Student: Which surface of the target does this binder cover?

Tutor: It covers a patch of strands, with neighbouring loops and a few helix residues, on a LysR family transcriptional regulator from Alteromonadales. Every structure and binding outcome here is computed rather than measured.

Student: The target sequence is: MKLPNLKHLYYLTVLHKEQHFLRAAEKCNVSQSTLSAAVQNLEDSIGQQLLEREHKNFVFTDFGEALVEKSKLLLSQTHEWIEFAESAGDWKSGTLRIGVIPTIAPFLFEGLIKTIHANLPNINLQLREDTTDNLLGSLGDGELDLLILALPMQTPGCRQLILGHDPFHLIAHKNSAIDLKVAPSVDSLPKDSIFLLQKEHCLTDHAVSACGLKHKEQVNSLTANSLHTLVSLVNCEMGYTFLPEMALQKNILNATNVVSLPAEDNAFRDIGLAWRNGTTRIQLFRHIGKMVAPLLPQPIDIF

The starting minibinder is: SNNGMTPEQQQEYLQIYVDQLKDIVDPDGNGKIAPELAAYLERVLDEFIRRSGFERFAREYREQLRRFLYR

Computed backbone of the complex, before any changes:
Amino acid sequence: MKLPNLKHLYYLTVLHKEQHFLRAAEKCNVSQSTLSAAVQNLEDSIGQQLLEREHKNFVFTDFGEALVEKSKLLLSQTHEWIEFAESAGDWKSGTLRIGVIPTIAPFLFEGLIKTIHANLPNINLQLREDTTDNLLGSLGDGELDLLILALPMQTPGCRQLILGHDPFHLIAHKNSAIDLKVAPSVDSLPKDSIFLLQKEHCLTDHAVSACGLKHKEQVNSLTANSLHTLVSLVNCEMGYTFLPEMALQKNILNATNVVSLPAEDNAFRDIGLAWRNGTTRIQLFRHIGKMVAPLLPQPIDIF
Amino acid sequence: SNNGMTPEQQQEYLQIYVDQLKDIVDPDGNGKIAPELAAYLERVLDEFIRRSGFERFAREYREQLRRFLYR
Repeated sequence: MKLPNLKHLYYLTVLHKEQHFLRAAEKCNVSQSTLSAAVQNLEDSIGQQLLEREHKNFVFTDFGEALVEKSKLLLSQTHEWIEFAESAGDWKSGTLRIGVIPTIAPFLFEGLIKTIHANLPNINLQLREDTTDNLLGSLGDGELDLLILALPMQTPGCRQLILGHDPFHLIAHKNSAIDLKVAPSVDSLPKDSIFLLQKEHCLTDHAVSACGLKHKEQVNSLTANSLHTLVSLVNCEMGYTFLPEMALQKNILNATNVVSLPAEDNAFRDIGLAWRNGTTRIQLFRHIGKMVAPLLPQPIDIF
Repeated sequence: SNNGMTPEQQQEYLQIYVDQLKDIVDPDGNGKIAPELAAYLERVLDEFIRRSGFERFAREYREQLRRFLYR
């Protein structure tokens, strides 16, 4: 059996991601000629073209696209092999790469870091903040080991662990004419008065679903890219928004004239973990879940 | 009232939670489960269903867990 060169498989996946030989070579820390030769060696060994090359340009063949996906799986398993070897069989050691979405990260990172440092001192913790689609891509590519994200969410090829509920609260300026002591009906709010994040943030889809905002004239077409921008709009008396309770517990409204209204029953998103199927680190990830769940507004029993 | 979830989303969510409970007590799928632990896990599922408002599907997923616990 002739084994493929894992470095050549890696070069192939980076070439596919960059769609440019020179940029891929720079990312791989090799010359463009070395990268090109590695891809040619794969083609020769397999007996099939992976690229169609014309006028210094290229496209992946259908076979090449399929082989890239298979190569990603092999590299992911190689990463698991390396992590196991480096940990020397101790699941409480090694590098742990956690990705967290922006509507969770600012409110969770301090507690997460402190808890891991106290309980898992031999873990080299690496944290990344990014949107859900980017994190899922990096999880599939092996660049991340574990995600903390909002649920429900489809995560093909991944397993989930639900950790707790994170209720939505309407926020309003303290001078607002609505009754601040009760959660109002959305239908009672003015047209174009509710601001939300851009669609790249899964919080928007969760708030739309949980708070009954689909097709409502009350939702403003202007969107923001951060929770602090939403708070600023409300503080300028431009309207309303919905915030997750974890943001409120971390004092996102401090030094503003903005207040939160009571949460409606069953209007929440969930917070959970996600990881690749077939991981060797399930014991660690469940341990992380037990440490993270108490940091959430309404943890559930994860046993 | 059901966090705005469709029936399909609620069922997927319940399936994820039931699978979590199964993995906690028998990750290899080959052990016997103590009756006191099995009864406890049934109560844990019941509590989750009540807090989440998923009563519509309660019987189906309770039966799934019981088949696993008492197999």

How do I tell their residues apart?

Tutor: The binder has 71 residues, so any higher number belongs to the target. Each mutant is made from the current lead and compared with it, beginning with the starting design.

Student: What does swapping tyrosine 40 to phenylalanine do?

Tutor: Predicted binding stays about the same, so Tyr40 remains. On helix 2, it hydrogen-bonds to the target's Asp301 and rests against Phe303. Phenylalanine keeps only the ring contact, suggesting that the hydroxyl adds little.

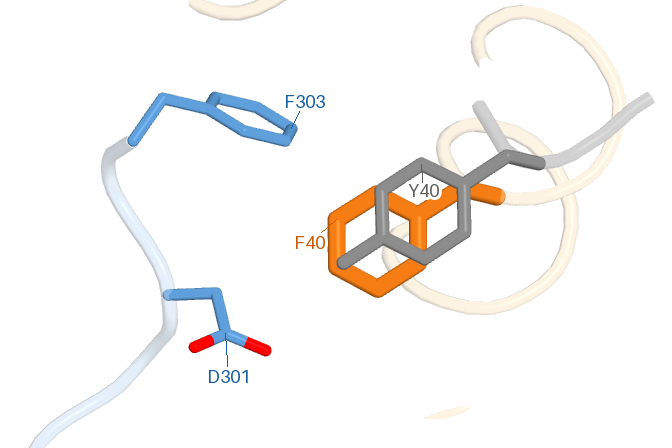
Tyrosine 40 to phenylalanine, with the old side chain gray, the new one orange, and target Asp301 and Phe303 blue. Only one of the repeated predictions is pictured each time, with dashes for its possible hydrogen bonds; the text follows the consensus of the predictions, so the two can differ.

Student: And arginine 51 to asparagine?

Tutor: That is a poorer predicted binder. From helix 2, Arg51 grazes the target's Asn266, Pro299 and Ile300. The mutant cannot be placed reliably, so blaming asparagine's shorter reach is only a guess.

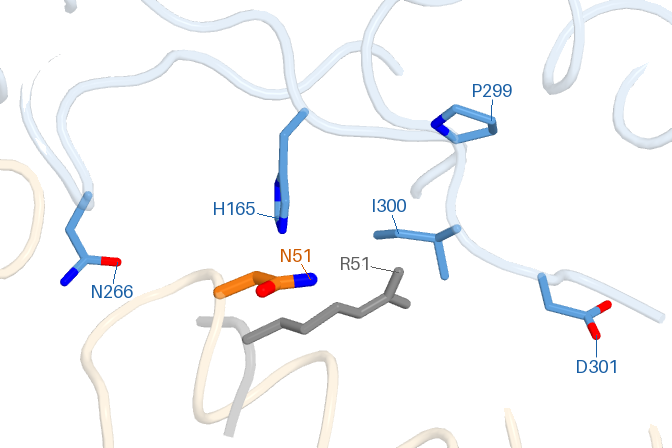
Arginine 51 to asparagine, near target Asn266, Pro299 and Ile300.

Student: What about glutamine 20 to valine?

Tutor: It also makes a poorer predicted binder. Gln20, on helix 1, lies against the target's Leu161 and hydrogen-bonds to the Ile162 backbone. Valine's side chain cannot make that bond, which may explain the mutant's uncertain placement.

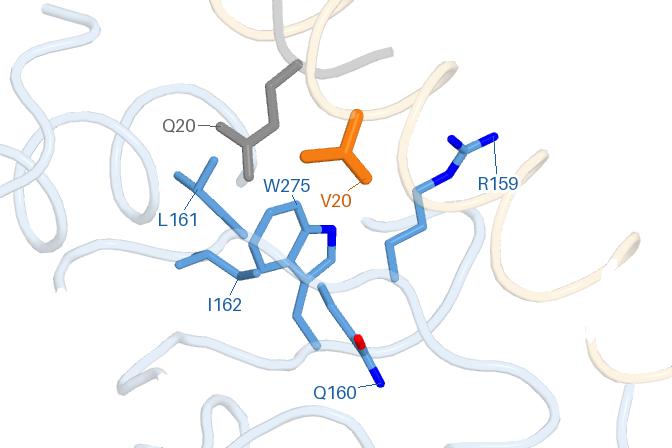
Glutamine 20 to valine, beside target Leu161 and Ile162.

Student: How does aspartate 19 to lysine fare?

Tutor: It is an equivalent predicted binder and is not kept. Asp19 on helix 1 has no steady partner, while lysine brings a positive charge near the target's Arg159. A new backbone hydrogen bond from binder Asn3 to Ser209 might offset any repulsion.

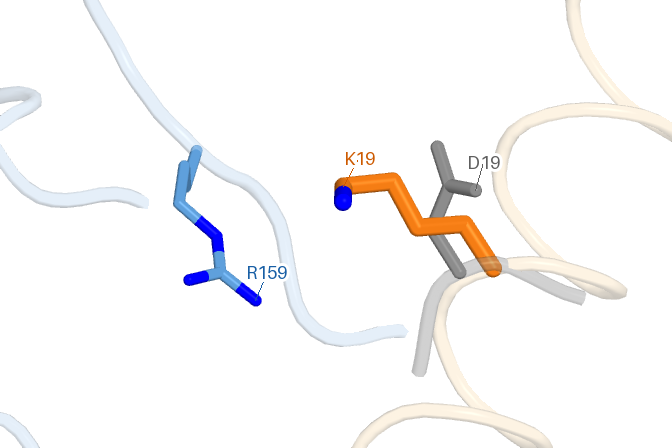
Aspartate 19 to lysine, near target Arg159.

Student: And glutamine 9 to glutamate?

Tutor: This is a better predicted binder and becomes the current lead. Gln9 on helix 1 makes no lasting target contact, and glutamate only brushes Gln154. So light a touch does not really explain the gain.

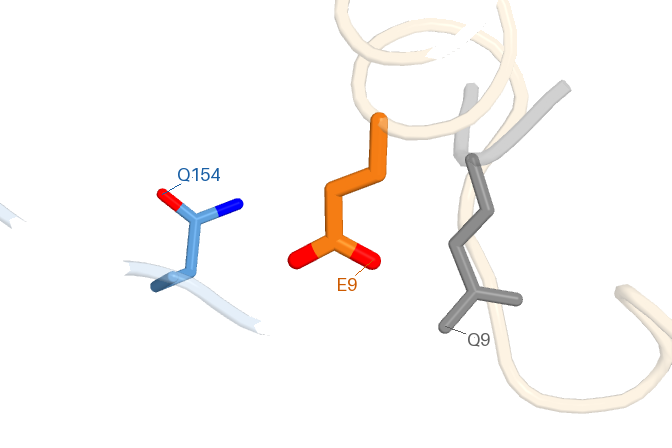
Glutamine 9 to glutamate, near target Gln154.

Student: What happens with aspartate 23 to leucine?

Tutor: The result is a poorer predicted binder, with no dependable pose. Asp23 on helix 1 only skims the target's Arg159 and Arg286 in the current lead, but its negative charge probably suits them better than a hydrocarbon does.

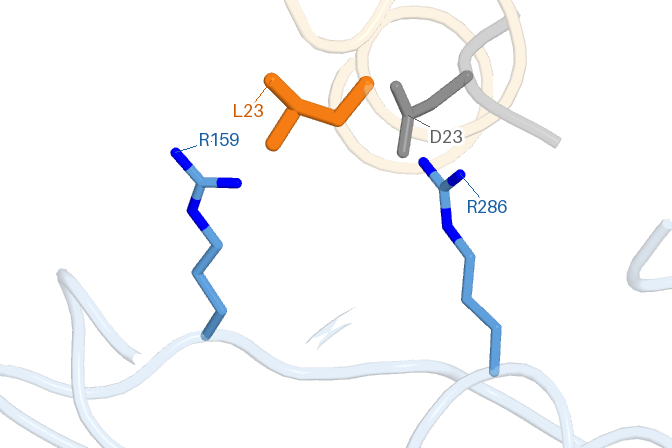
Aspartate 23 to leucine, beside target Arg159 and Arg286.

Student: And serine 52 to glutamate?

Tutor: That gives a poorer predicted binder. Ser52 on helix 2 lightly touches the target's Asn266 and Phe268. The mutant's placement is unresolved, though nearby Asp270 could repel an added negative charge.

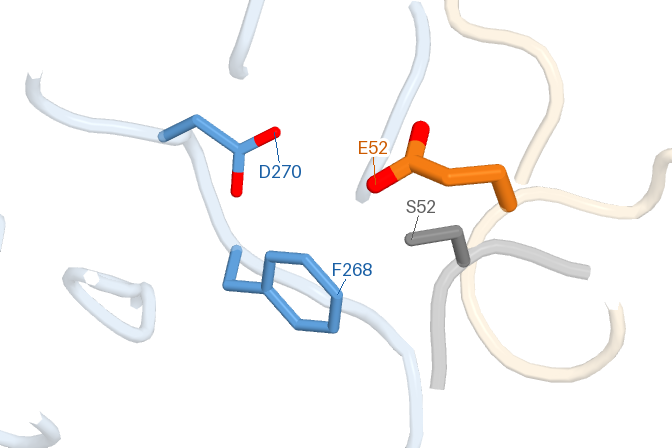
Serine 52 to glutamate, near target Phe268 and Asp270.

Student: What about methionine 5 to arginine?

Tutor: It is a far poorer predicted binder, lacking a convincing pose. Met5 reaches from a binder loop onto the target's Pro152, whose nonpolar ring presumably suits methionine better than a charged group.

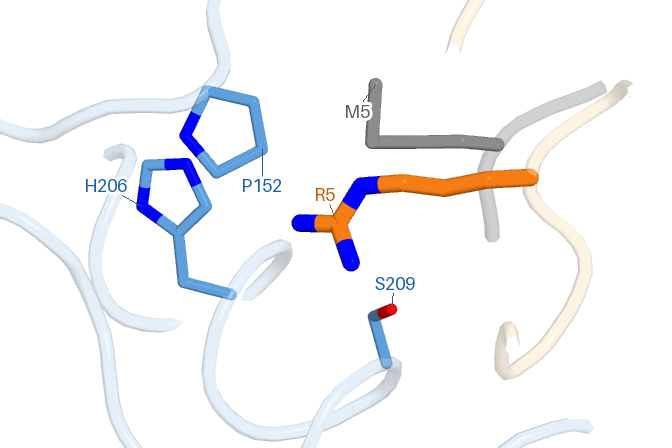
Methionine 5 to arginine, overlaid on the earlier pose near target Pro152, His206 and Ser209.

Student: How about tyrosine 13 to methionine?

Tutor: Again, a much poorer predicted binder. Tyr13 on helix 1 nestles against the target's Leu151, Pro152 and Ile162 while hydrogen-bonding to Asp270. Methionine has neither ring nor hydroxyl, and either loss could explain why no clear pose emerges.

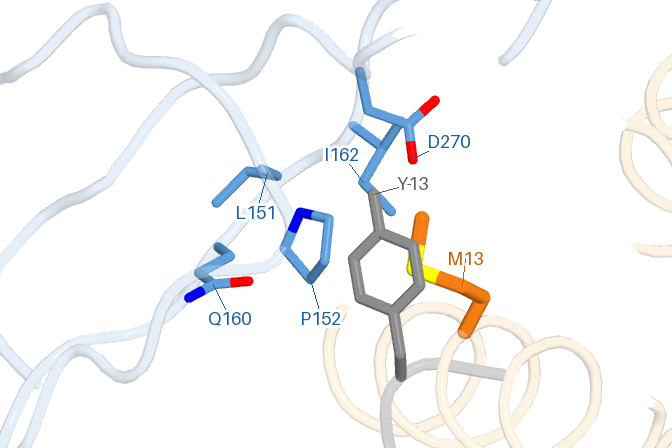
Tyrosine 13 to methionine, among target Leu151, Pro152, Ile162 and Asp270.

Student: And phenylalanine 48 to leucine?

Tutor: This mutant is a far poorer predicted binder and docks uncertainly. Phe48 on helix 2 covers the target's Ile162, His165 and Ile300. Leucine is hydrophobic too, but probably too small to span them.

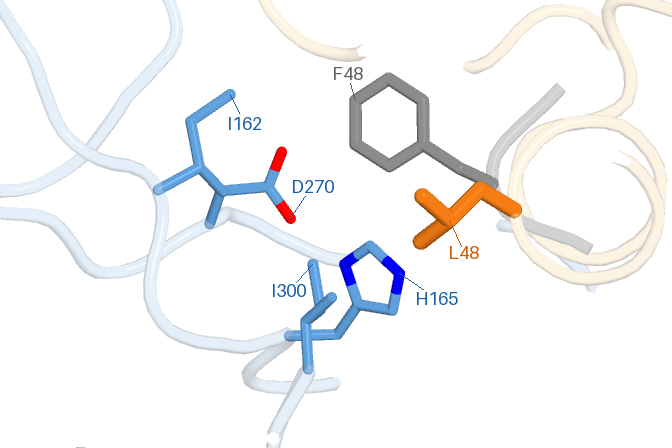
Phenylalanine 48 to leucine, beside target Ile162, His165 and Ile300.

Student: What does glutamine 20 to isoleucine give?

Tutor: A much poorer predicted binder, without a trustworthy pose. Gln20 here lies against the target's Leu161 and Ile162. Like valine, isoleucine branches near the backbone and lacks the amide that bonds to the target's strand.

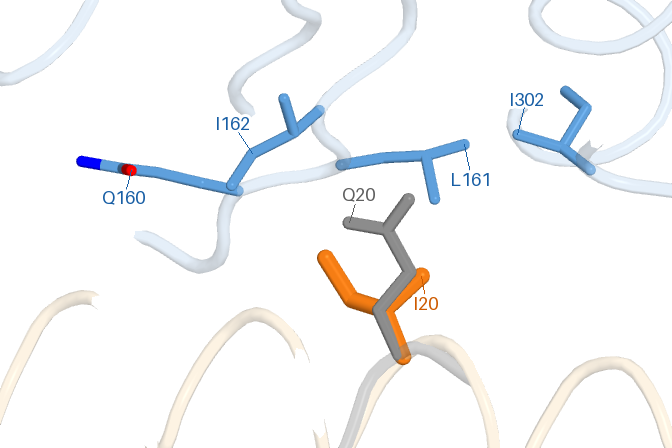
Glutamine 20 to isoleucine, overlaid on the earlier pose near target Leu161 and Ile162.

Student: And tyrosine 17 to methionine?

Tutor: That makes a better predicted binder, so Met17 joins Glu9 in the current lead. Both side chains reach from helix 1 to the target's Ile162 and Ile300, and flexible methionine may fit more comfortably. Elsewhere, binder Asn3 gains contacts with Ala210 and Asn266, and Ile16 with Ile162, while Tyr40 and Leu41 leave Phe303.

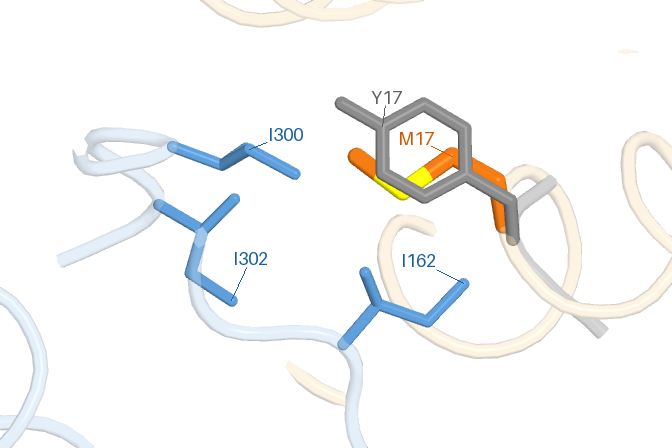
Tyrosine 17 to methionine, beside target Ile162, Ile300 and Ile302.

Student: How does valine 44 to serine do?

Tutor: It is a far poorer predicted binder, with no settled pose. Val44 on helix 2 only grazes the target's Ile300, Asp301 and Ile302, which hardly explains so large a drop. Serine may disturb the nonpolar surroundings or weaken the helix.

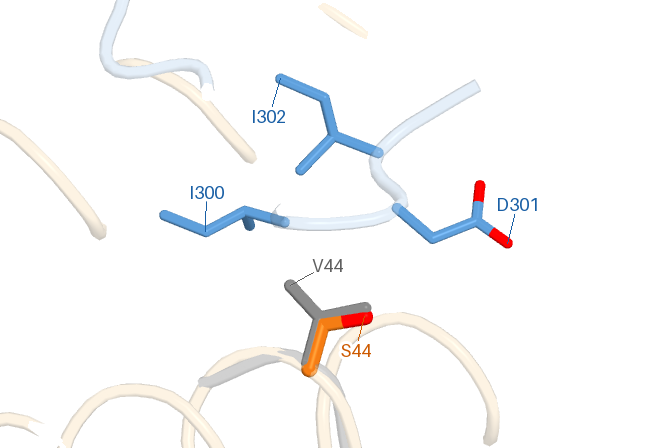
Valine 44 to serine, overlaid on the earlier pose near target Ile300, Asp301 and Ile302.

Student: What about serine 52 to histidine?

Tutor: This is a far better predicted binder and takes over as the current lead. Histidine keeps serine's contact with the target's Phe268 and adds a hydrogen bond to Asp270, plausibly satisfying an acid that glutamate would repel. Salt bridges also appear from binder Asp23 to Arg286 and Arg50 to Asp265, and Arg51 bonds to the Asp265 backbone. Asn3 loses its Ala210 contact and its bonds to Asn266 and Phe268.

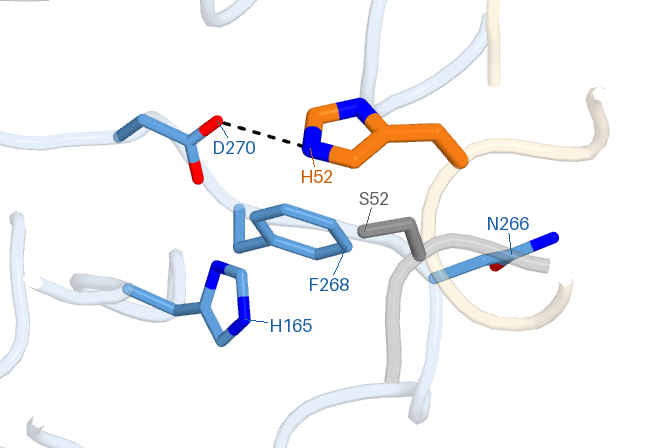
Serine 52 to histidine, beside target Phe268 and Asp270.

Student: And glutamine 20 to phenylalanine?

Tutor: Out comes a much poorer predicted binder that cannot be confidently positioned. The ring cannot replace glutamine's hydrogen bond to the target's Ile162 backbone, and it may crowd the site.

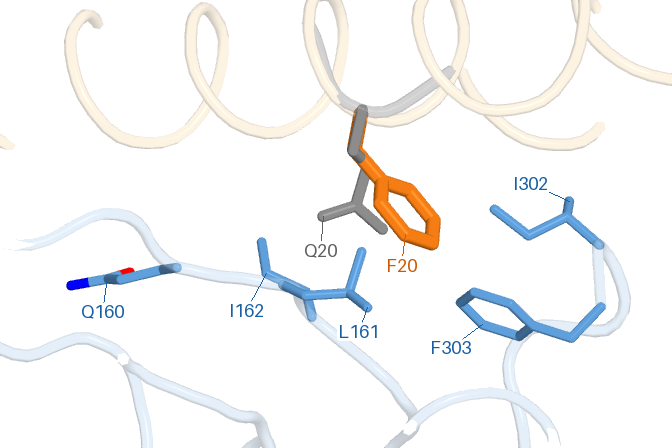
Glutamine 20 to phenylalanine, overlaid on the earlier pose near target Leu161, Ile162 and Ile302.

Student: What does glutamine 20 to valine do in the current lead?

Tutor: Here it is a far poorer predicted binder, again of uncertain placement. Small and large nonpolar replacements all lose ground, which points to glutamine's bond with the target backbone as the shared missing feature.

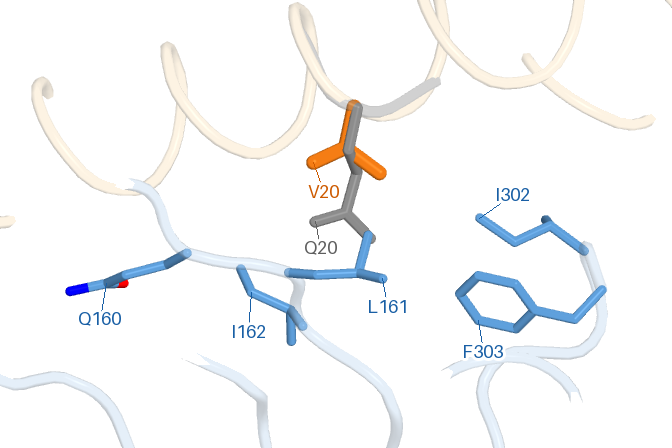
Glutamine 20 to valine, overlaid on the earlier pose near target Leu161, Ile162 and Ile302.

Student: And serine 1 to glycine?

Tutor: Predicted binding is essentially unchanged, and Ser1 stays. This loop residue bonds to the target's Asn266 backbone to backbone, which glycine also does.

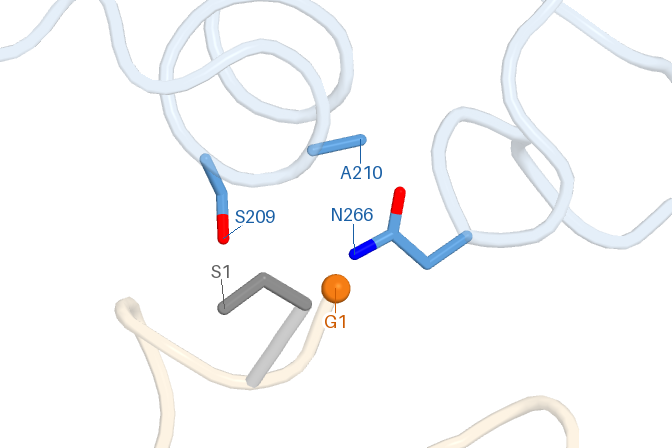
Serine 1 to glycine, near target Ser209, Ala210 and Asn266.

Student: Which design ranks highest overall?

Tutor: The one combining glutamine 9 to glutamate, tyrosine 17 to methionine and serine 52 to histidine. It is a far better predicted binder than the start, with a confidently modelled interface.

Its sequence is: SNNGMTPEEQQEYLQIMVDQLKDIVDPDGNGKIAPELAAYLERVLDEFIRRHGFERFAREYREQLRRFLYR

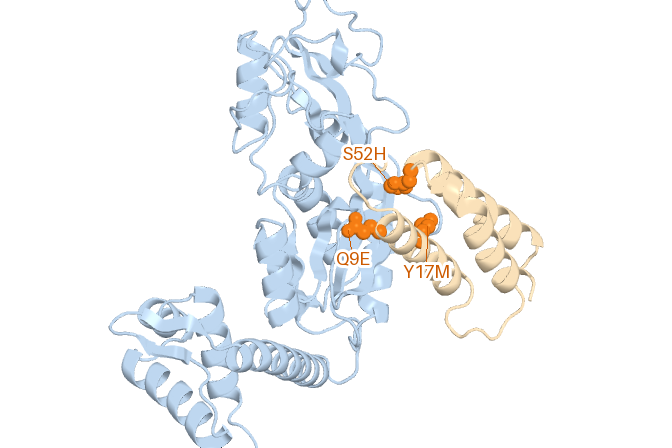
The final complex, with the target pale blue, the binder pale orange, and side chains differing from the start as orange spheres.

Student: So what does this target want from a binder?

Tutor: The predictions favor nonpolar cover over the target's Pro152, Ile162, Ile300 and Ile302. On the binder, that means methionine at 5 and 17, tyrosine at 13, valine at 44 and phenylalanine at 48. They also favor well-placed hydrogen bonds, from Gln20 to the Ile162 backbone and from Tyr13 and His52 to Asp270. Around these, they prefer Asp23 facing the target's arginines, Arg51 near Asp265 and, for unclear reasons, Glu9.

Binder positions 1, 19 and 40 tolerate the swaps tried. The predictions argue against nonpolar residues at 20 or 23, losing the rings at 13 or 48, shortening Arg51, and placing arginine at 5, serine at 44 or an acid at 52.